User: A site lined with both aromatic rings and charged side chains poses a problem: how can a binder cover the greasy parts without burying a charge that has no partner? Here the site belongs to RNA 2',3'-cyclic phosphodiesterase from Glaciecola sp., and the binder is a 66-residue miniprotein.

Target: MRLFIGLGFSHQVLGQISTYRNKALLPDSKNVAVSNFHITLCFLGSIDNNRFHQLESLHEQLSQIQMQAFSLELDKSGYWAKPKIQFIAPSVEPLALINLQHTVQSVGLDLNFPIEKRPYRPHVTLQRKVNAPSVPLFQPNITCEFNTFSLYESVSGATGVKYIKRQTYPCAN

Starting binder: NNPDDNKVFILTVKEFEDYLKEEGGFTLQEVDELVADAIDMGFLIPSKDPDDQVFRMTKAQLKSFL

The predicted pose of the binder on its target:
Amino acid sequence: MRLFIGLGFSHQVLGQISTYRNKALLPDSKNVAVSNFHITLCFLGSIDNNRFHQLESLHEQLSQIQMQAFSLELDKSGYWAKPKIQFIAPSVEPLALINLQHTVQSVGLDLNFPIEKRPYRPHVTLQRKVNAPSVPLFQPNITCEFNTFSLYESVSGATGVKYIKRQTYPCAN
Amino acid sequence: NNPDDNKVFILTVKEFEDYLKEEGGFTLQEVDELVADAIDMGFLIPSKDPDDQVFRMTKAQLKSFL
Repeated sequence: MRLFIGLGFSHQVLGQISTYRNKALLPDSKNVAVSNFHITLCFLGSIDNNRFHQLESLHEQLSQIQMQAFSLELDKSGYWAKPKIQFIAPSVEPLALINLQHTVQSVGLDLNFPIEKRPYRPHVTLQRKVNAPSVPLFQPNITCEFNTFSLYESVSGATGVKYIKRQTYPCAN
Repeated sequence: NNPDDNKVFILTVKEFEDYLKEEGGFTLQEVDELVADAIDMGFLIPSKDPDDQVFRMTKAQLKSFL
């Protein structure tokens, strides 16, 4: 079971991200499925199915998080050469996003998940296996609002990877 | 032309993640992207039990992720 904690998008924002990719980047068969667009907060890794108590403790602790609602602007396009991905990201990271990420990461650490001590870089992956950077025709300007976060399971489907929303956690206020 | 490059390896998802971390020096976030890519390429063998899912790759295919 591969788990991560992340932010999903409304159908309207998914459409805006898809439209941006289609207009600004080269067409590619390596496009991420539109339904798979997300922002990862914390990758929890692969766990054994015999760890039900750990999963129940995770759900319990995540449900206690007091998330503040926030707005995020996806306003830059980038490329990471090592994993060969084309992505979009915020140039400004709201304090509410950083606090949520730190809190979620702390839950993962307290439950002995293999959490990395590296700077958090929020992004949305648009294309994979990009051997050379695609210079975008223009930068994105997509406003997203968040008032929930979710526990996702990464699974293999007939047409590739799928992200199944296991649980959604509302903002406190 | 190494004939060992055609040797097939069977790896659990965890073993493939560990391979990427140890041999490629990838972060967990980068590993997540590469595992998704390997699944999209059809290298993950489906199973009714998620614990029985394995990657099937040649040595050359494994090296191509590094």

Reply: All the structures and binding outcomes that follow are computed, and none is measured. The starting binder has no reliable modelled placement, so it is the running best only by default.

User: The first mutant is F26H/D32F/M41E, one change in a loop and two in helix 2, with no starting contacts to go on. How does it fare?

Reply: It is expected to help and becomes the running best. F32 lies against the target's F4, F43, Y163, S154 and R2, with a backbone hydrogen bond to R2. E41 forms a salt bridge with target K129, while H26 finds no lasting partner. A ring plausibly suits that aromatic patch better than aspartate, but no mutation is isolated here.

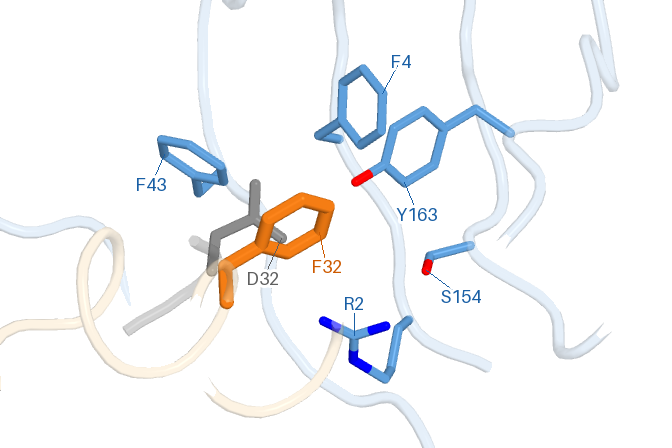
D32F beside target R2, F4, F43 and Y163, with the old side chain gray, the new one orange and target residues blue. Dashes in these pictures mark polar contacts in a single prediction; only those that persist from model to model count as bonds in the text.

User: A36, in helix 2, rests on target V161. What about A36L?

Reply: That is predicted to be very harmful. The binder loses its defined placement, probably because leucine cannot fit where a methyl group does.

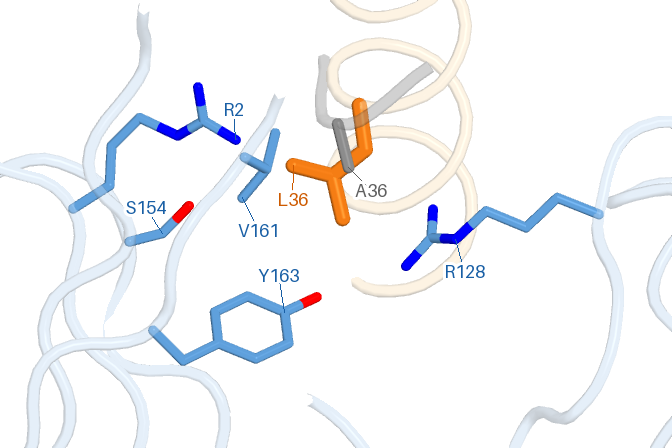
A36L with target R128, V161 and Y163.

User: Loop residue D51 grazes target N49. And D51L?

Reply: It is predicted to be harmless but brings no gain, so D51 stays. Leucine also just brushes N49, suggesting that little depends on this side chain.

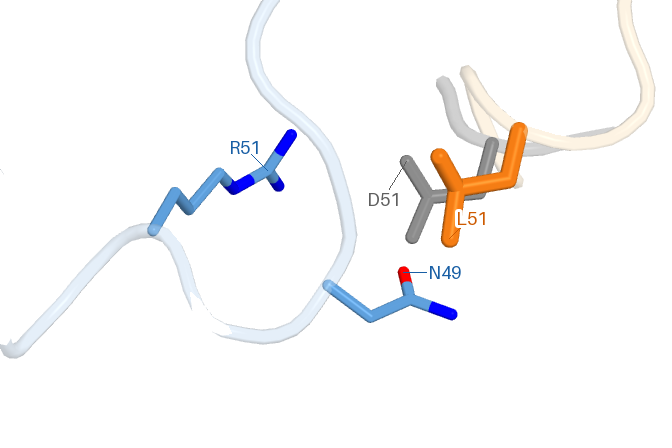
D51L with target N49 and R51.

User: Next is L28F/L44Q. L28, in helix 2, touches target F43 and E116 and hydrogen-bonds to E116 through its backbone. Loop residue L44 skims target S156.

Reply: The pair is expected to hurt, and no dependable pose remains. A ring at 28 may crowd the backbone contact, though L44Q could contribute.

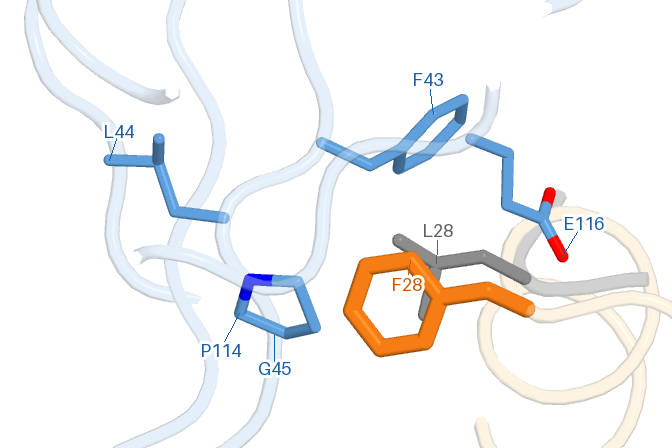
L28F with target F43, G45 and E116.

User: E17, in helix 1, has a salt bridge to target R2 and a hydrogen bond to target S46. What does E17D do?

Reply: Predicted binding hardly moves, and E17 is retained. Aspartate makes both interactions, so a shorter acid apparently reaches well enough.

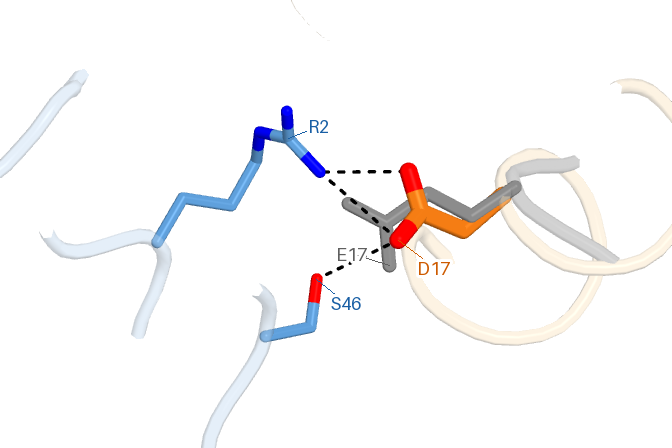
E17D with target R2 and S46.

User: Now E17R/L28H/E30A. E17 and L28 have the contacts just described, and E30, in helix 2, lies against target K82 and P83, pairing with K82's charge.

Reply: This one is expected to hurt badly, and the model no longer settles on a pose. Putting arginine opposite R2, adding a ring at 28 and removing K82's partner are all plausible causes that cannot be separated.

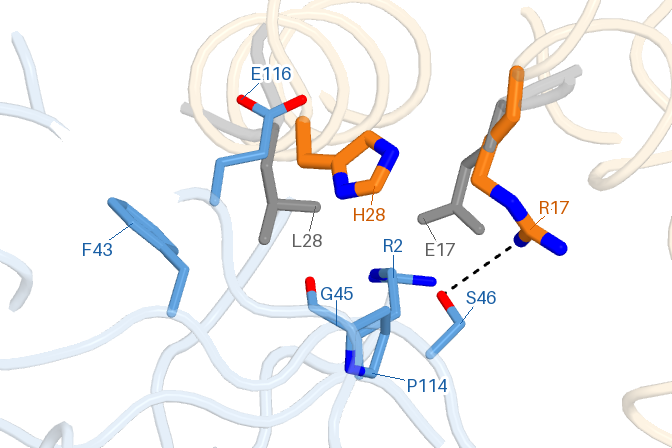
L28H and E17R with target R2, F43, S46 and E116.

User: What of L44I, where the leucine only skims target S156?

Reply: The swap is predicted to be harmless. Isoleucine sits more closely on S156, and binder L28 picks up target G45, but the extra contact brings no evident benefit. L44 stays.

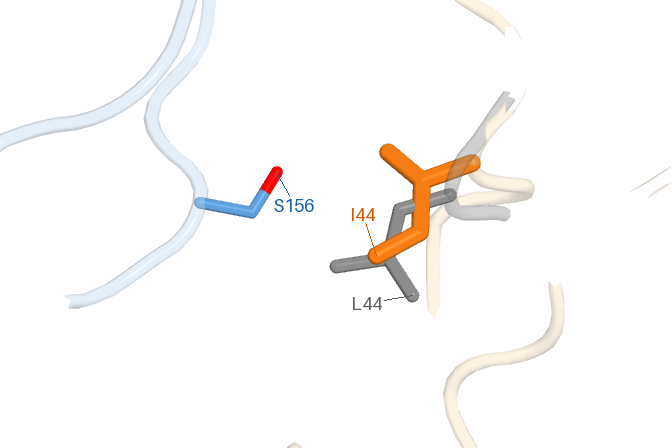
L44I with target S156.

User: Back to the alanine on target V161: how about A36V?

Reply: Valine is predicted to be harmful, though less so than leucine, and again leaves the placement uncertain. The trend with size suggests very little room here.

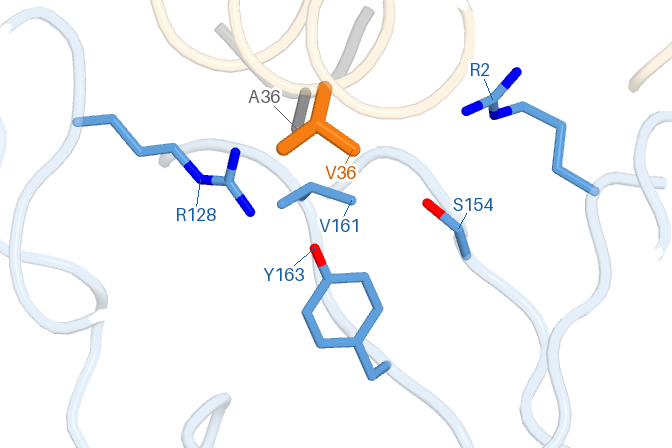
A36V with target R128, V161 and Y163.

User: And L28A, at the leucine touching target F43 and E116?

Reply: It is expected to help, giving a new running best. Alanine keeps both contacts and the backbone hydrogen bond, while binder Q29 gains target W80. A smaller residue may let the helix seat better, consistent with the setbacks in mutants carrying rings here.

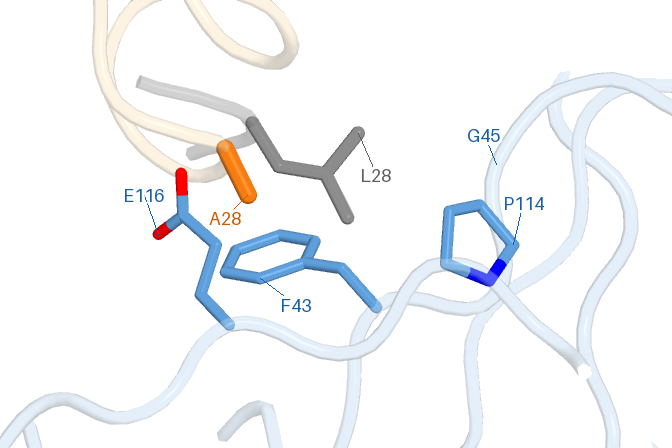
L28A with target F43, G45 and E116.

User: Consider H26F/E30M/I39M. H26 now brushes target E116, E30 pairs with target K82, and I39, in helix 2, lies on target S156, G160 and V161.

Reply: Together they are expected to hurt, leaving no trustworthy pose. Methionine cannot replace E30's salt bridge and may fit poorly at 39, but the blame is unresolved.

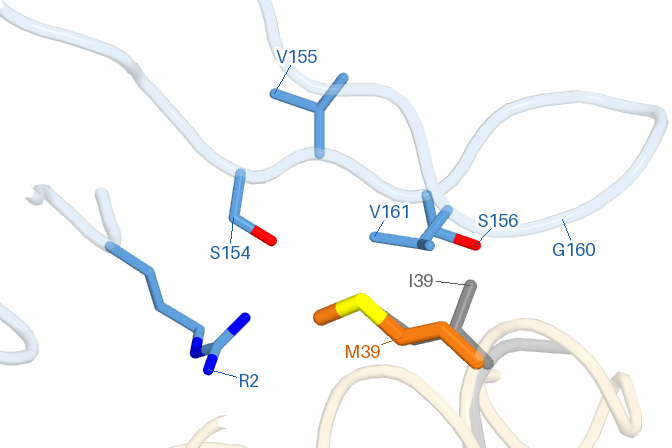
I39M with target S156, G160 and V161.

User: Q29, in helix 2, touches target F43 and W80 and hydrogen-bonds to target H123. What happens with Q29M?

Reply: It is predicted to be very helpful and becomes the running best. Methionine gives up the hydrogen bond but nestles among F43, W80, P83 and H123. Binder G24 and H26 also engage target K82, although binder D37 leaves target R128. A flexible, nonpolar chain probably suits this ring-lined pocket better than an amide, which is costly to strip of water.

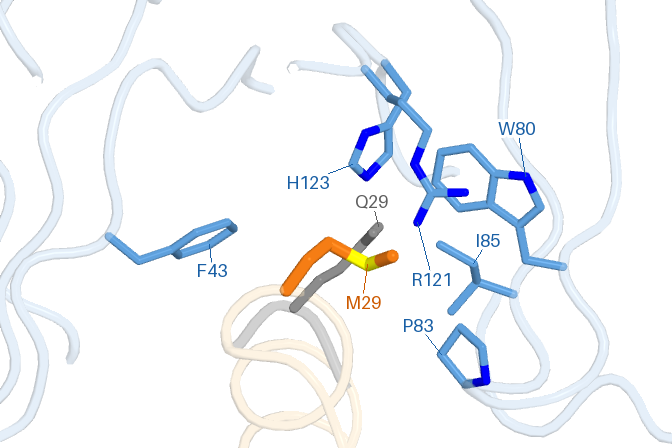
Q29M with target F43, W80, P83 and H123.

User: D40, in helix 2, makes a salt bridge with target R128 and a hydrogen bond to the backbone of target V161. What about D40G?

Reply: It is expected to hurt severely, and the binder has no clear placement. Glycine can make neither side-chain interaction and may also loosen the helix.

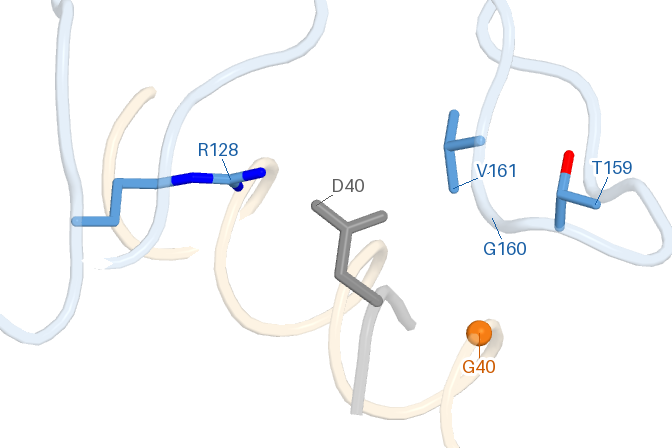
D40G with target R128, G160 and V161.

User: Loop residue P50 has no persistent target contact. Does P50E matter?

Reply: The prediction is essentially unchanged, and P50 remains. Glutamate finds no steady partner either, presumably because it lies outside the interface.

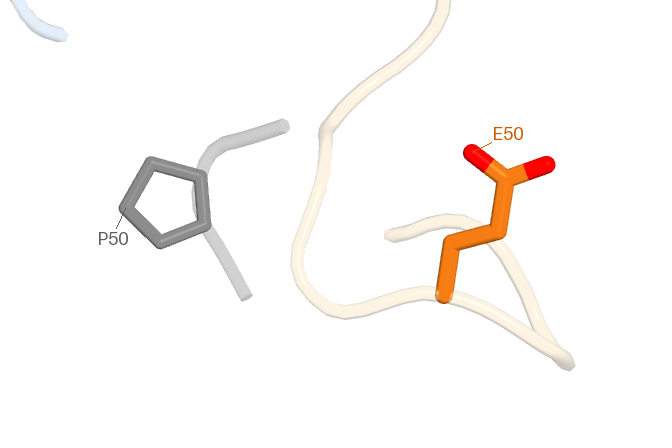
P50E, with the old binder laid onto the new pose and no target residue near enough to draw.

User: Take M29E/E41M. M29 fills the pocket by target W80, and E41 forms salt bridges with target K30 and K129.

Reply: That is predicted to be highly harmful. E29 touches only F43, M41 rests on K129 without either salt bridge, and neighboring contacts rearrange. A charge in a greasy pocket and lost ion pairs could both be responsible.

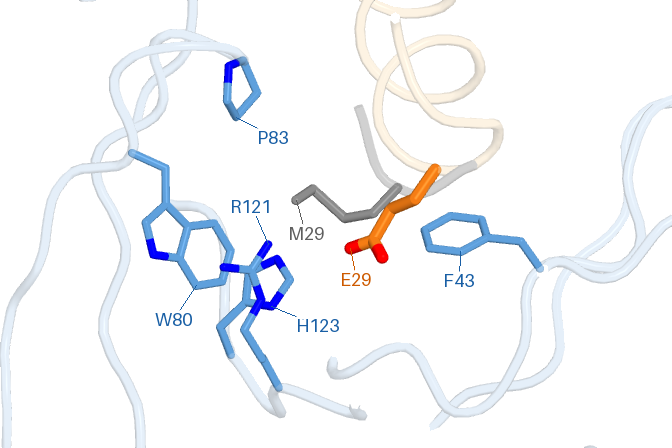
M29E with target F43, W80, P83 and H123.

User: I39 lies on target S156, G160 and V161. And I39V?

Reply: It is predicted to be harmless, without displacing the running best. Valine covers the same residues, so the extra carbon seems dispensable. Binder D40 gains a backbone hydrogen bond to target K30, while binder D37 loses target K129.

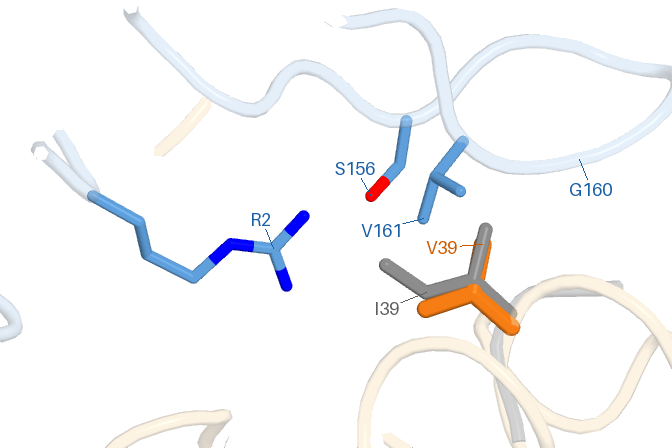
I39V with target S156, G160 and V161.

User: Next, E17D/F32Y/D37N. At this point E17 hydrogen-bonds to target S46, F32 sits among target F4, H38, F43 and Y163, and D37, in helix 2, touches target K129.

Reply: The combination is expected to hurt. Yet D17 pairs with R2, Y32 keeps its packing and adds hydrogen bonds to H38 and Y163, and N37 still touches K129. These contacts do not explain the decline. E17D was neutral earlier, casting suspicion on the other two; burying the tyrosine hydroxyl might cost more than it returns.

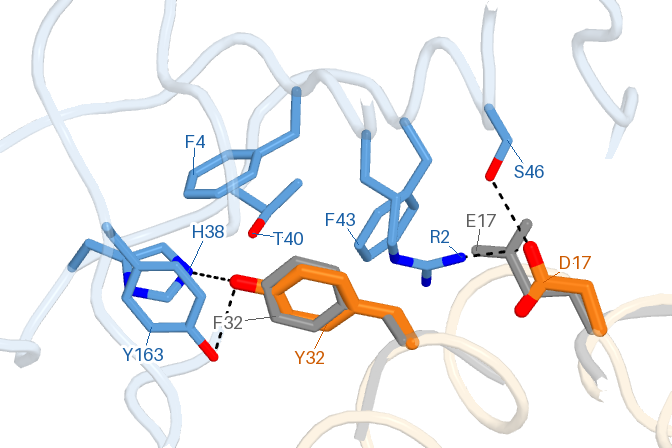
F32Y and E17D with target R2, F4, H38, S46 and Y163.

User: G24 ends helix 1, with its backbone hydrogen-bonded to target K82, and loop residue T27 touches target R118. What does G24W/T27Y do?

Reply: A large predicted loss makes this mutant very harmful. Both rings lie on K82 and P83, and Y27 also reaches target W80, but the binder shifts and the backbone bonds from 24 and 25 to K82 disappear. The turn may need glycine's flexibility or simply lack room.

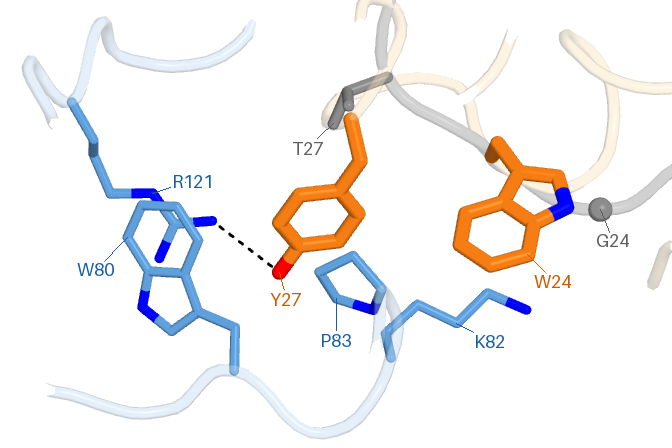
T27Y and G24W with target W80, K82 and P83, the old binder laid onto the new pose.

User: How about D37A/I39V? D37 touches target K129, and I39 covers target S156, G160 and V161.

Reply: This is expected to help, and it takes over as the running best. A37 rests on target R128 and V39 keeps the old contacts. Binder E33 gains a hydrogen bond to target H123 and binder Q53 one to target S156's backbone, while a few others fade, including binder E17's to target S46. Since I39V alone was neutral, D37A is the likelier cause, perhaps by removing an acid with no salt bridge and favoring the helix.

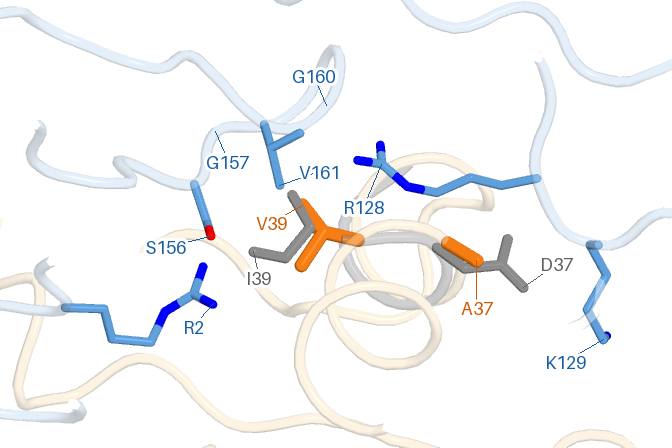
I39V and D37A with target R128, K129, S156 and V161.

User: H26 now lies against target K82. What about H26A?

Reply: It is predicted to be harmless, with no advantage, so H26 stays. Alanine scarcely reaches K82, implying that the ring's contact adds little.

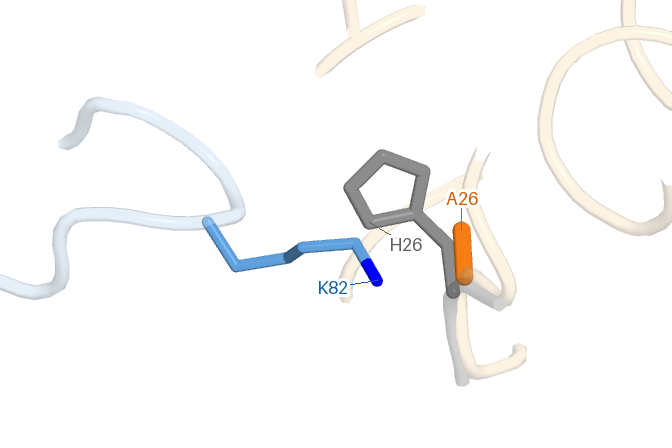
H26A with target K82.

User: Which design comes out best overall?

Reply: The one carrying F26H/L28A/Q29M/D32F/D37A/I39V/M41E. It has a confidently modelled interface and is predicted to bind far better than the start.

Final binder: NNPDDNKVFILTVKEFEDYLKEEGGHTAMEVFELVAAAVDEGFLIPSKDPDDQVFRMTKAQLKSFL

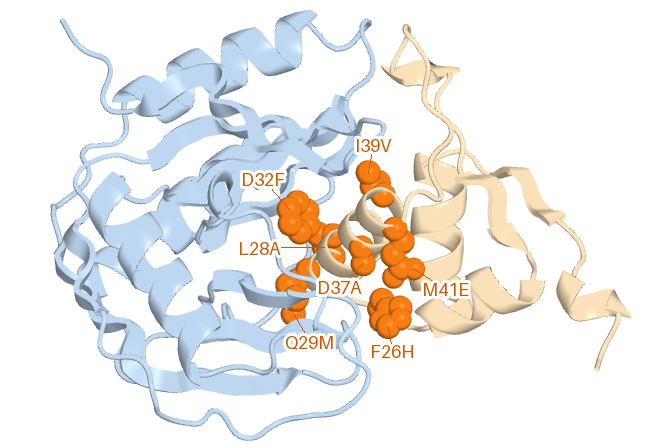
The final complex, with the target pale blue, the binder pale orange and side chains that differ from the start as orange spheres.

User: So what does this target want from a binder?

Reply: The predictions favor an interface carried by helix 2, with a nonpolar center. Binder M29 fills the target pocket of F43, W80, P83 and H123, and binder F32 meets target F4, H38, F43 and Y163. Around them the binder does best with alanine at 28, 36 and probably 37, and valine or isoleucine at 39.

They also favor acids facing the target's basic residues: binder E30 with K82, E33 and D40 with R128, and E41 with K30 and K129. Of these, only D40 is tested alone. The binder's glycines at 24 and 25 offer backbone hydrogen bonds to target K82, while its positions 26, 44, 50 and 51 tolerate the single swaps tried.

The clearest things to avoid are bulk at 36 and losing D40. Combined mutants also argue, less firmly, against charge at 29, rings at 24, 27 or 28, and removing the acids at 30 and 41. Extra contacts alone do not guarantee better predicted binding.